Tuning an antibody against a NifU domain protein

The target is a NIF system FeS cluster assembly NifU C-terminal domain-containing protein from Chloroflexota: MKGLIEGLNSYITTYHGGAVDFVSFDGKVVKVKLGGACLGCPLSPVTLKGWVEGTIRQFFPEIEKVEAVN

The starting binder is an antibody Fv, made of VH and VL chains: VH: EVQLVQSGAEVKKPGESLKISCKGSGYKFEFYFTGWVRQMPGKGLEWMGDIFPYFDDITYSEKFKVQVTISADKSISTAYLQWSSLKASDTAMYYCARLDFDFFTGGHTGYHYWGQGTLVTVSS VL: DIVMTQTPLSLSVTPGQPASISCRSSQSVVDKNGNTVLHWYLQKPGQSPQLLIYKVSNRASGVPDRFSGSGSGTDFTLKISRVEAEDVGVYYCSQDLKLRATFGQGTKVEIK

Modelled complex:
Amino acid sequence: MKGLIEGLNSYITTYHGGAVDFVSFDGKVVKVKLGGACLGCPLSPVTLKGWVEGTIRQFFPEIEKVEAVN
Amino acid sequence: EVQLVQSGAEVKKPGESLKISCKGSGYKFEFYFTGWVRQMPGKGLEWMGDIFPYFDDITYSEKFKVQVTISADKSISTAYLQWSSLKASDTAMYYCARLDFDFFTGGHTGYHYWGQGTLVTVSS
Amino acid sequence: DIVMTQTPLSLSVTPGQPASISCRSSQSVVDKNGNTVLHWYLQKPGQSPQLLIYKVSNRASGVPDRFSGSGSGTDFTLKISRVEAEDVGVYYCSQDLKLRATFGQGTKVEIK
């Protein structure tokens, strides 16, 4: 899980200038911290979370949800 | 069962417009880059650009950025390559392909899946 | 753009003999995470390209172990330990650093 989140962060930092940091995983809920800004377009927290959750579910379909925390 | 299925061959005249398609199935289309690659008759492969549909991120080759438009409709898992005014020099085979990323190593792993190609013939 | 230069551009090989194709990049193809984003494709006659080797030395699914990749820096090599009739086609090296892919000119491999 943490390794996957580090890869997501590397991806979004490279292509959007955003950030995704791992906070915790209890086996059902993934908590992440979202940050950064898109170069040339607005990247909303909702849009970033949707991508993070959609991508995580491709590798871990059993998770219940992804939560963004401060 | 990842598949990319392209639209059929086209025969066009110079000055006409054209939009060809690439439909991805067996994966979450919007979360992968789809690239377009040109192959002129008897020539090598030329990258034209990529699109990431979820973010609507489009990257063009400098050679092609004023010649074509890349787009996608994620509701039908389809990418497009479009010309506003075809030239005879646009006669080529056009491939779409899915660019893969390994999130555990953090690097791109190349184009693992390719469409069957769309032959575009532009002649008077 | 990163220019990929292949040598040779054409190769005639007796079946069962080894083949070697070189690829040179005009600059480093190592990303921020230390991955070398250098790949090899084969286009058999009348077919779409297919991935053979990704990230220098990793064989794609279903690719026989007679294909191997090596290299570092800007110099890379694809080797076929024993060429078979099904290996004919055009081989391309490619890089996709920062999502800006470029291909080598291609190396046509034929059976003699």

The site on the target is mostly helical. One stretch carries Leu4, Gly7, Leu8, Tyr11, Tyr15 and His16, and another carries Thr47, Trp51, Thr55, Gln58 and Phe59, with Leu43 in a loop. Numbering is sequential along each chain, and binder residues are marked VH or VL. All structures and binding effects here are computed, not measured in a laboratory. Each trial is compared with the parent sequence, meaning the best design so far.

Problem: The starting binder has no reliable pose on the target, so the contacts of VH Phe55, in CDR-H2, are unknown. If the VH Phe55Ile variant were made, would it lose grip?

Solution: Yes, its grip is predicted to loosen. Isoleucine keeps the position hydrophobic without the ring, but this variant cannot be placed reliably either, so no contacts explain the loss.

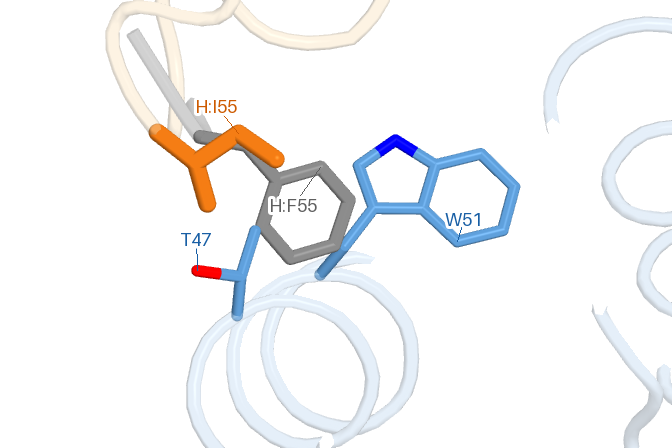
VH Phe55Ile is shown with the old side chain in gray, the new one in orange, and target Thr47 and Trp51 in blue. In every panel, a dashed line is a polar contact in that particular model; a bond that most other predictions lack is treated as absent in the text.

Problem: Say we engineer VH Lys28Thr, Phe55Ala and Phe101Met into the binder, one in each VH CDR, all at positions with unknown contacts. Gain, loss, or no real change?

Solution: A predicted loss. The pose remains uncertain. Removing two aromatic rings may matter, but the mutations cannot be judged separately.

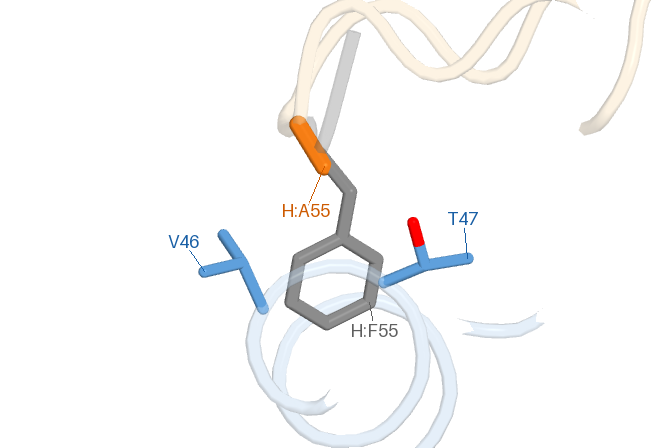
VH Phe55Ala is shown with target Val46 and Thr47.

Problem: VH Lys28, in CDR-H1, has no assignable partner yet. Does VH Lys28Ser make the binder stick better?

Solution: No, predicted binding stays roughly where it was. The serine lies against target Gln58, but trading a long, charged side chain for a short, polar one brings no evident advantage, and the lysine stays.

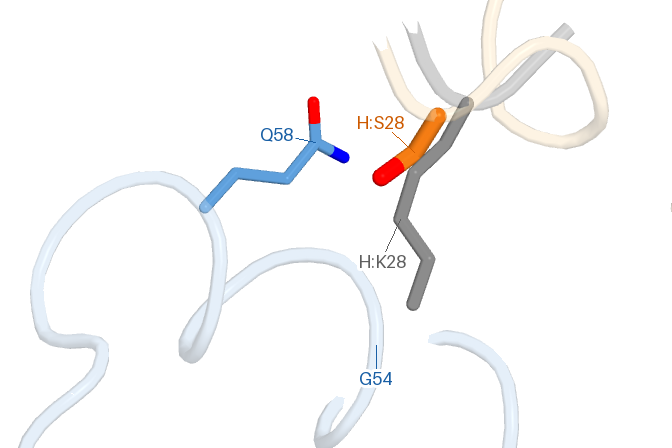
VH Lys28Ser is shown with target Gly54 and Gln58.

Problem: VH Phe103 sits in CDR-H3, its contacts likewise unknown. What's the verdict on VH Phe103Met?

Solution: Neutral, with computed binding about the same. A flexible hydrophobic chain leaves the pose as uncertain as the ring does, and the starting binder remains the parent sequence.

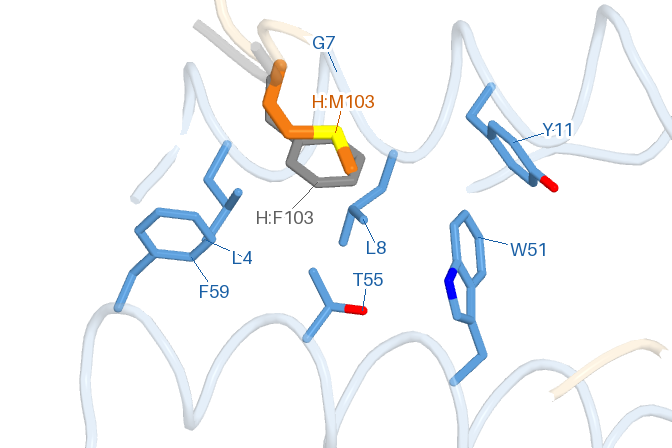
VH Phe103Met is shown with target residues including Leu4, Leu8, Tyr11 and Phe59.

Problem: Next door is VH Phe104, also without known partners. What does VH Phe104His do to complex formation?

Solution: Complex formation is predicted to be disfavoured. The more polar ring may suit this position poorly, though there is no trustworthy pose to confirm that.

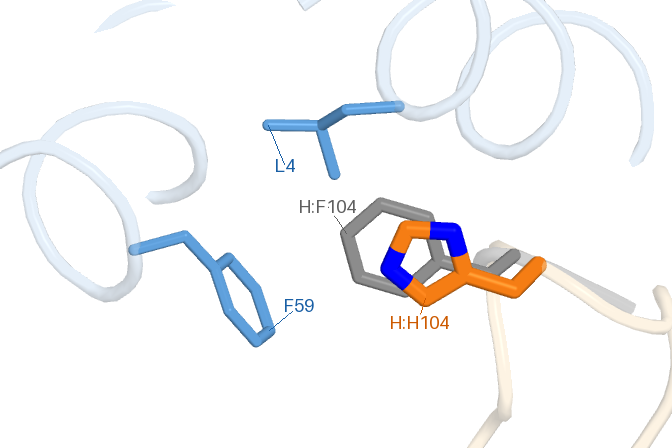
VH Phe104His is shown with target Leu4 and Phe59.

Problem: VH Phe103Tyr adds a hydroxyl to a ring whose contacts are unresolved. If this variant were made, would it lose grip?

Solution: No, its grip is predicted to tighten, and it becomes the parent sequence. The complex now has a credible pose, with VH Tyr103 nestled among target Leu4, Gly7, Leu8, Tyr11, Thr55 and Phe59. A ring suits this largely hydrophobic patch, where glycine leaves room. No hydrogen bond appears for the hydroxyl, so the contacts do not explain its advantage.

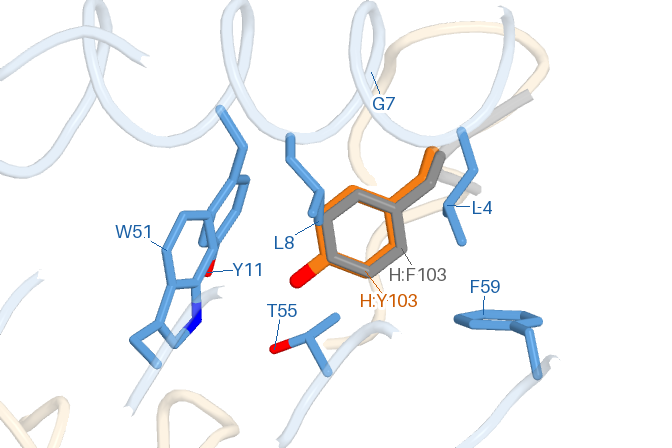
VH Phe103Tyr is shown with target residues including Leu4, Gly7, Leu8, Thr55 and Phe59.

Problem: VH Phe31 now rests on target Trp51 and Gly54, and VH Phe33 on target Tyr11, Tyr15 and His16. VH Phe55 meets target Ile12, His16, Leu43, Thr47 and Trp51. Say we introduce VH Phe31Leu, Phe33Asn and Phe55Met. Gain, loss, or no real change?

Solution: A loss in the model, and the pose becomes uncertain again. Removing three rings probably sacrifices useful packing, although no single mutation can take the blame.

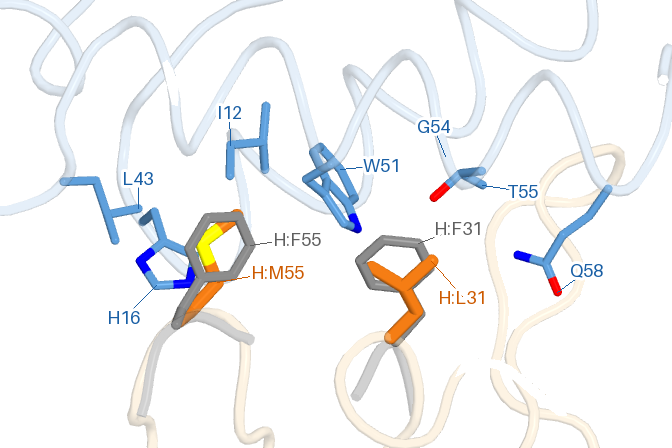
VH Phe55Met and Phe31Leu are shown with target residues including Ile12, Leu43, Trp51 and Gly54.

Problem: VH Phe101, in CDR-H3, lies against target Tyr11 and Tyr15. Does VH Phe101His make the binder stick better?

Solution: No, it makes predicted binding far worse. The binder no longer has a dependable placement, suggesting that a smaller, more polar ring is a poor substitute against these tyrosines.

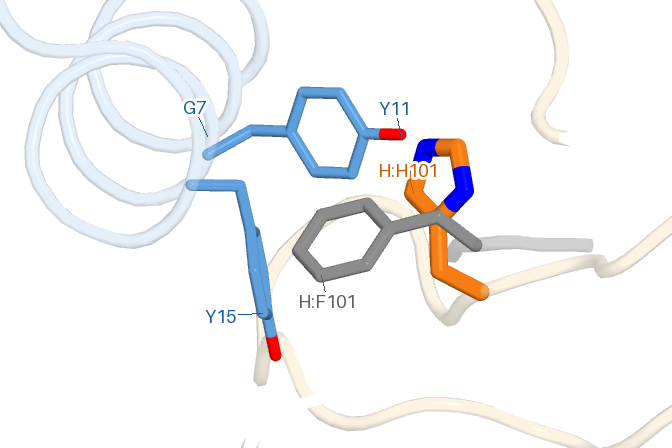
VH Phe101His is shown with target Gly7, Tyr11 and Tyr15.

Problem: VH Phe104 covers target Leu4 and Phe59. What's the verdict on VH Phe104Gly?

Solution: Unfavourable, with much weaker predicted binding and no convincing pose. Glycine removes the hydrophobic cover and may also loosen the loop. Together with the histidine result, this points to a need for nonpolar bulk.

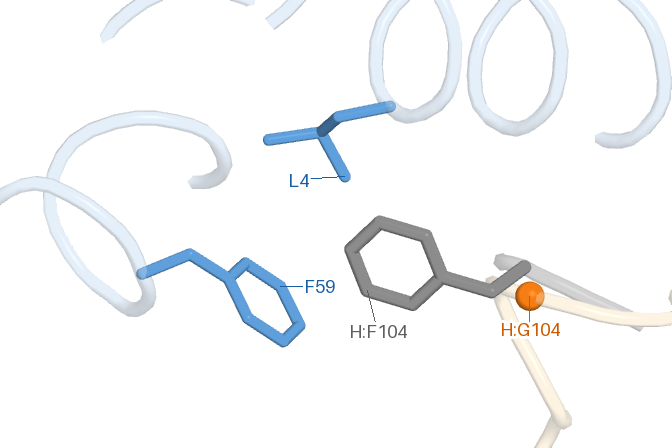
VH Phe104Gly is shown with target Leu4 and Phe59.

Problem: VH Phe52, in CDR-H2, touches target Tyr11, His16 and Trp51. How does VH Phe52Ser affect complex formation?

Solution: It is predicted to leave complex formation essentially unaffected. Serine only grazes target Tyr11, and VH Phe33 loses contact with target His16. The ring at VH position 52 apparently contributes less than its contacts suggest. The parent sequence is unchanged.

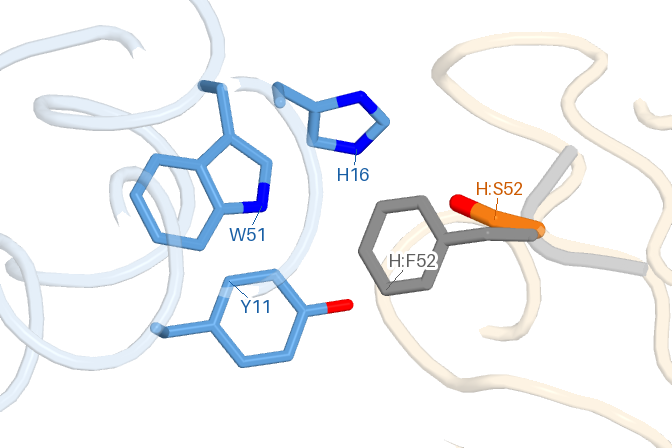
VH Phe52Ser is shown with target Tyr11, His16 and Trp51.

Problem: VH Phe33 and Phe52 share target Tyr11 and His16, and reach target Tyr15 and Trp51 respectively. VL Leu99, in CDR-L3, touches target Tyr15. Would a variant with VH Phe33His, VH Phe52Tyr and VL Leu99Ile lose grip?

Solution: No, its modelled grip tightens greatly, and all three mutations enter the parent sequence. VH His33 hydrogen-bonds to target Tyr11 and VH Tyr52 to target Trp51, each also packing against its partner, while VL Ile99 stays on target Tyr15.

Elsewhere, VH Tyr32 reaches target Gln58, and VH Phe104 trades target Phe59 for Gly3. Packing is lost between VH Asp57 and target His16, and between VH Phe101 and target Tyr15. Rings that both pack and hydrogen-bond plausibly suit the polar groups of tyrosine and tryptophan, but the credit belongs to the set.

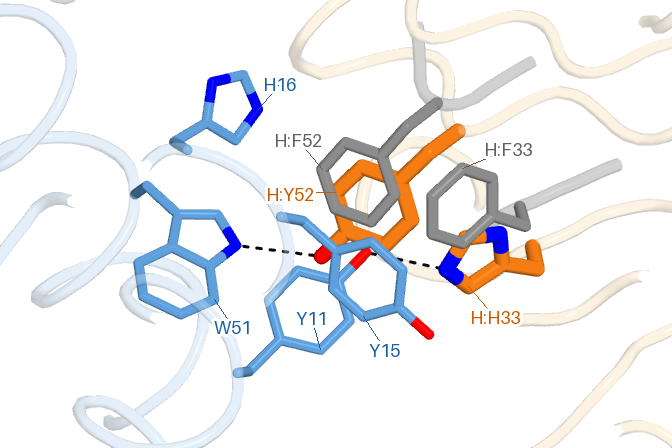
VH Phe52Tyr and Phe33His are shown with target Tyr11, Tyr15, His16 and Trp51.

Problem: VH Tyr52 contacts target Tyr11 and Trp51, VH Tyr103 meets target Leu4, Gly7, Leu8, Thr55 and Phe59, and VH Phe104 covers target Gly3 and Leu4. Say we engineer in VH Tyr52Phe, Tyr103Ile and Phe104Ile. Gain, loss, or no real change?

Solution: A large predicted loss. VH Phe52 touches target Trp51 without the hydrogen bond. VH Ile103 keeps only target Leu4 and Phe59, adding a backbone-to-backbone hydrogen bond with the former, and VH Ile104 just brushes target Gly3.

Target Tyr11 exchanges its hydrogen bond to VH His33 and packing with VH Phe101 for contacts with VH Asp57 and Phe55, while target Tyr15 loses its bond to VH His108. The combined changes seem to shift the interface into a poorer fit.

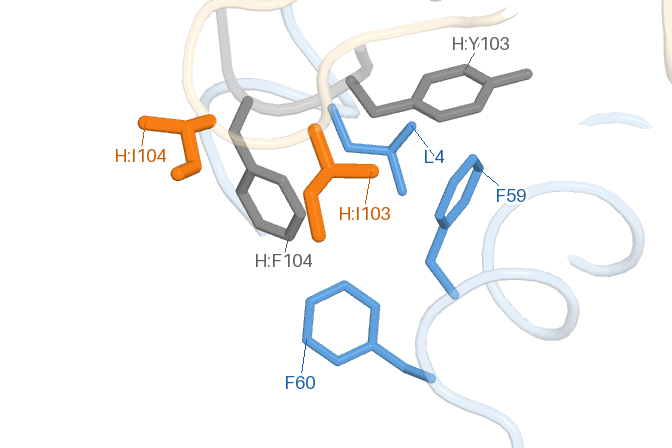
VH Tyr103Ile and Phe104Ile are shown with target Leu4, Phe59 and Phe60.

Problem: In the parent sequence, VH His108 of CDR-H3 hydrogen-bonds to target Tyr15. Does VH His108Phe make the binder stick better?

Solution: Yes, it improves predicted binding and is carried forward. The new ring packs against target Tyr15. VH Phe104 also regains target Phe59, while VH Tyr52 leaves target Tyr11. Nonpolar packing here may be worth more than a hydrogen bond that competes with water.

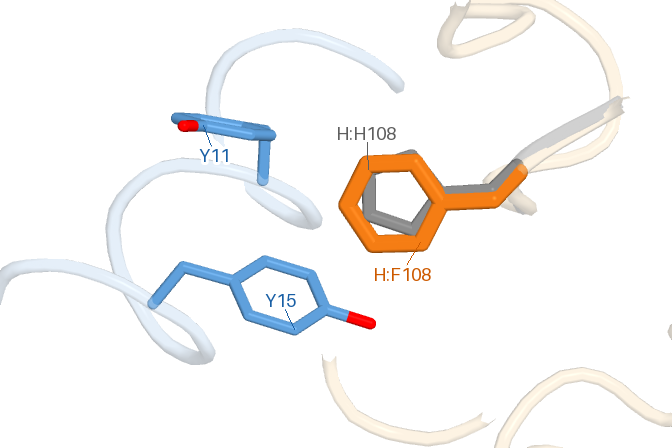
VH His108Phe is shown with target Tyr11 and Tyr15.

Problem: VH Phe101 now touches only target Tyr11. What's the verdict on VH Phe101Ser?

Solution: Strongly unfavourable, with far weaker computed binding. Serine scarcely reaches target Tyr11, and although VH Phe108 picks up that contact, it does not compensate. As with histidine, the likely cost is losing a large nonpolar ring beside the tyrosine.

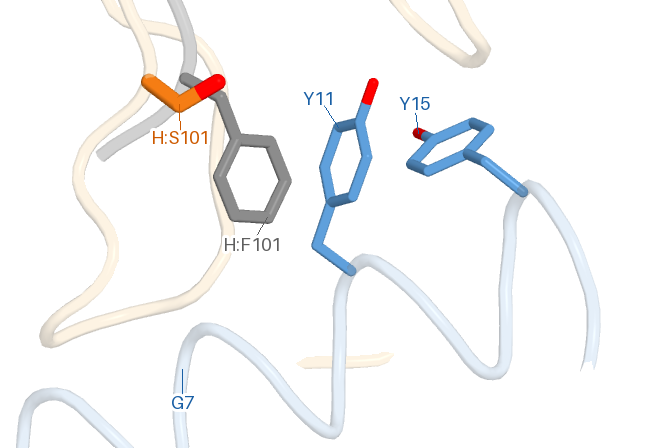
VH Phe101Ser is shown with target Gly7, Tyr11 and Tyr15.

Problem: VH Tyr54, in CDR-H2, lies on target Thr47, Gly50 and Trp51, hydrogen-bonding to the backbone of the threonine and tryptophan. VH Tyr103 occupies the patch around target Leu8, and VH Phe108 rests on target Tyr15. What do VH Tyr54Phe, Tyr103Phe and Phe108Ser do to complex formation?

Solution: Complex formation is predicted to be strongly disfavoured, so the parent sequence stands. VH Phe54 loses the backbone bonds and its contact with target Thr47, and VH Ser108 finds no lasting partner. VH Phe103 keeps the same neighbours, yet tyrosine outranks it in the earlier single comparison, so any of the three mutations could contribute.

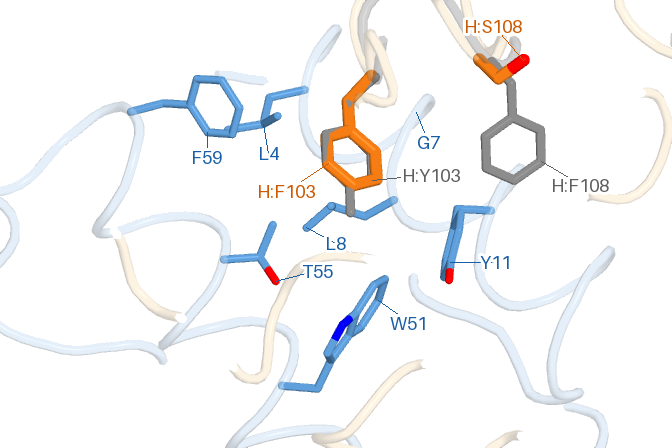
VH Tyr103Phe and Phe108Ser are shown with target residues including Leu4, Tyr11, Tyr15 and Phe59.

The best design overall carries VH Phe33His, Phe52Tyr, Phe103Tyr and His108Phe, plus VL Leu99Ile. It ranks far above the start and has a confidently predicted interface.

Its sequence is: VH: EVQLVQSGAEVKKPGESLKISCKGSGYKFEFYHTGWVRQMPGKGLEWMGDIYPYFDDITYSEKFKVQVTISADKSISTAYLQWSSLKASDTAMYYCARLDFDYFTGGFTGYHYWGQGTLVTVSS VL: DIVMTQTPLSLSVTPGQPASISCRSSQSVVDKNGNTVLHWYLQKPGQSPQLLIYKVSNRASGVPDRFSGSGSGTDFTLKISRVEAEDVGVYYCSQDLKIRATFGQGTKVEIK

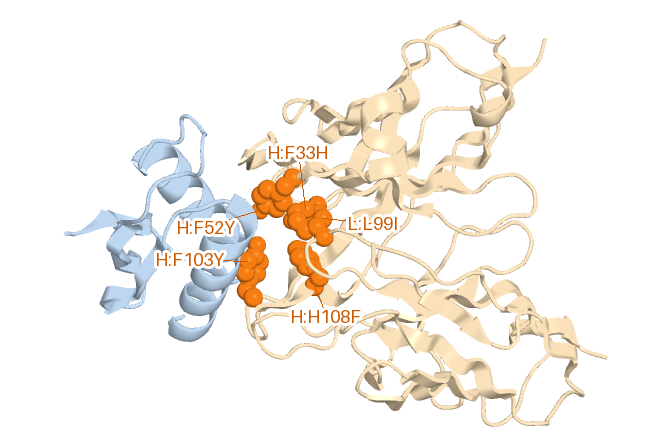
The whole final complex is shown with the target in pale blue, the binder in pale orange, and side chains that differ from the start as orange spheres.

Against this target, the predictions favour aromatic side chains spread across the helices. The clearest evidence is in CDR-H3: VH Tyr103 in the patch around target Leu8, VH Phe101 on target Tyr11, VH Phe104 over target Leu4 and Phe59, and VH Phe108 on target Tyr15. In CDR-H2, VH Phe55 is preferred to isoleucine and spans target Ile12, Leu43 and Trp51.

They also favour rings that can hydrogen-bond, with VH His33 at target Tyr11, VH Tyr52 at target Trp51 and VH Tyr54 at the nearby backbone. That support comes only from grouped mutations, and VH position 52 tolerates serine in place of phenylalanine. VL Ile99 adds packing on target Tyr15, while VL Lys32 and Asn33, both untested, hydrogen-bond to target Thr14 and Ser10.

The predictions argue against small or polar replacements at VH positions 101 and 104, and against stripping out several rings at once. They also caution against dropping a residue because it has few neighbours: VH Phe101 ends up touching only target Tyr11, yet replacing it is predicted to be very costly.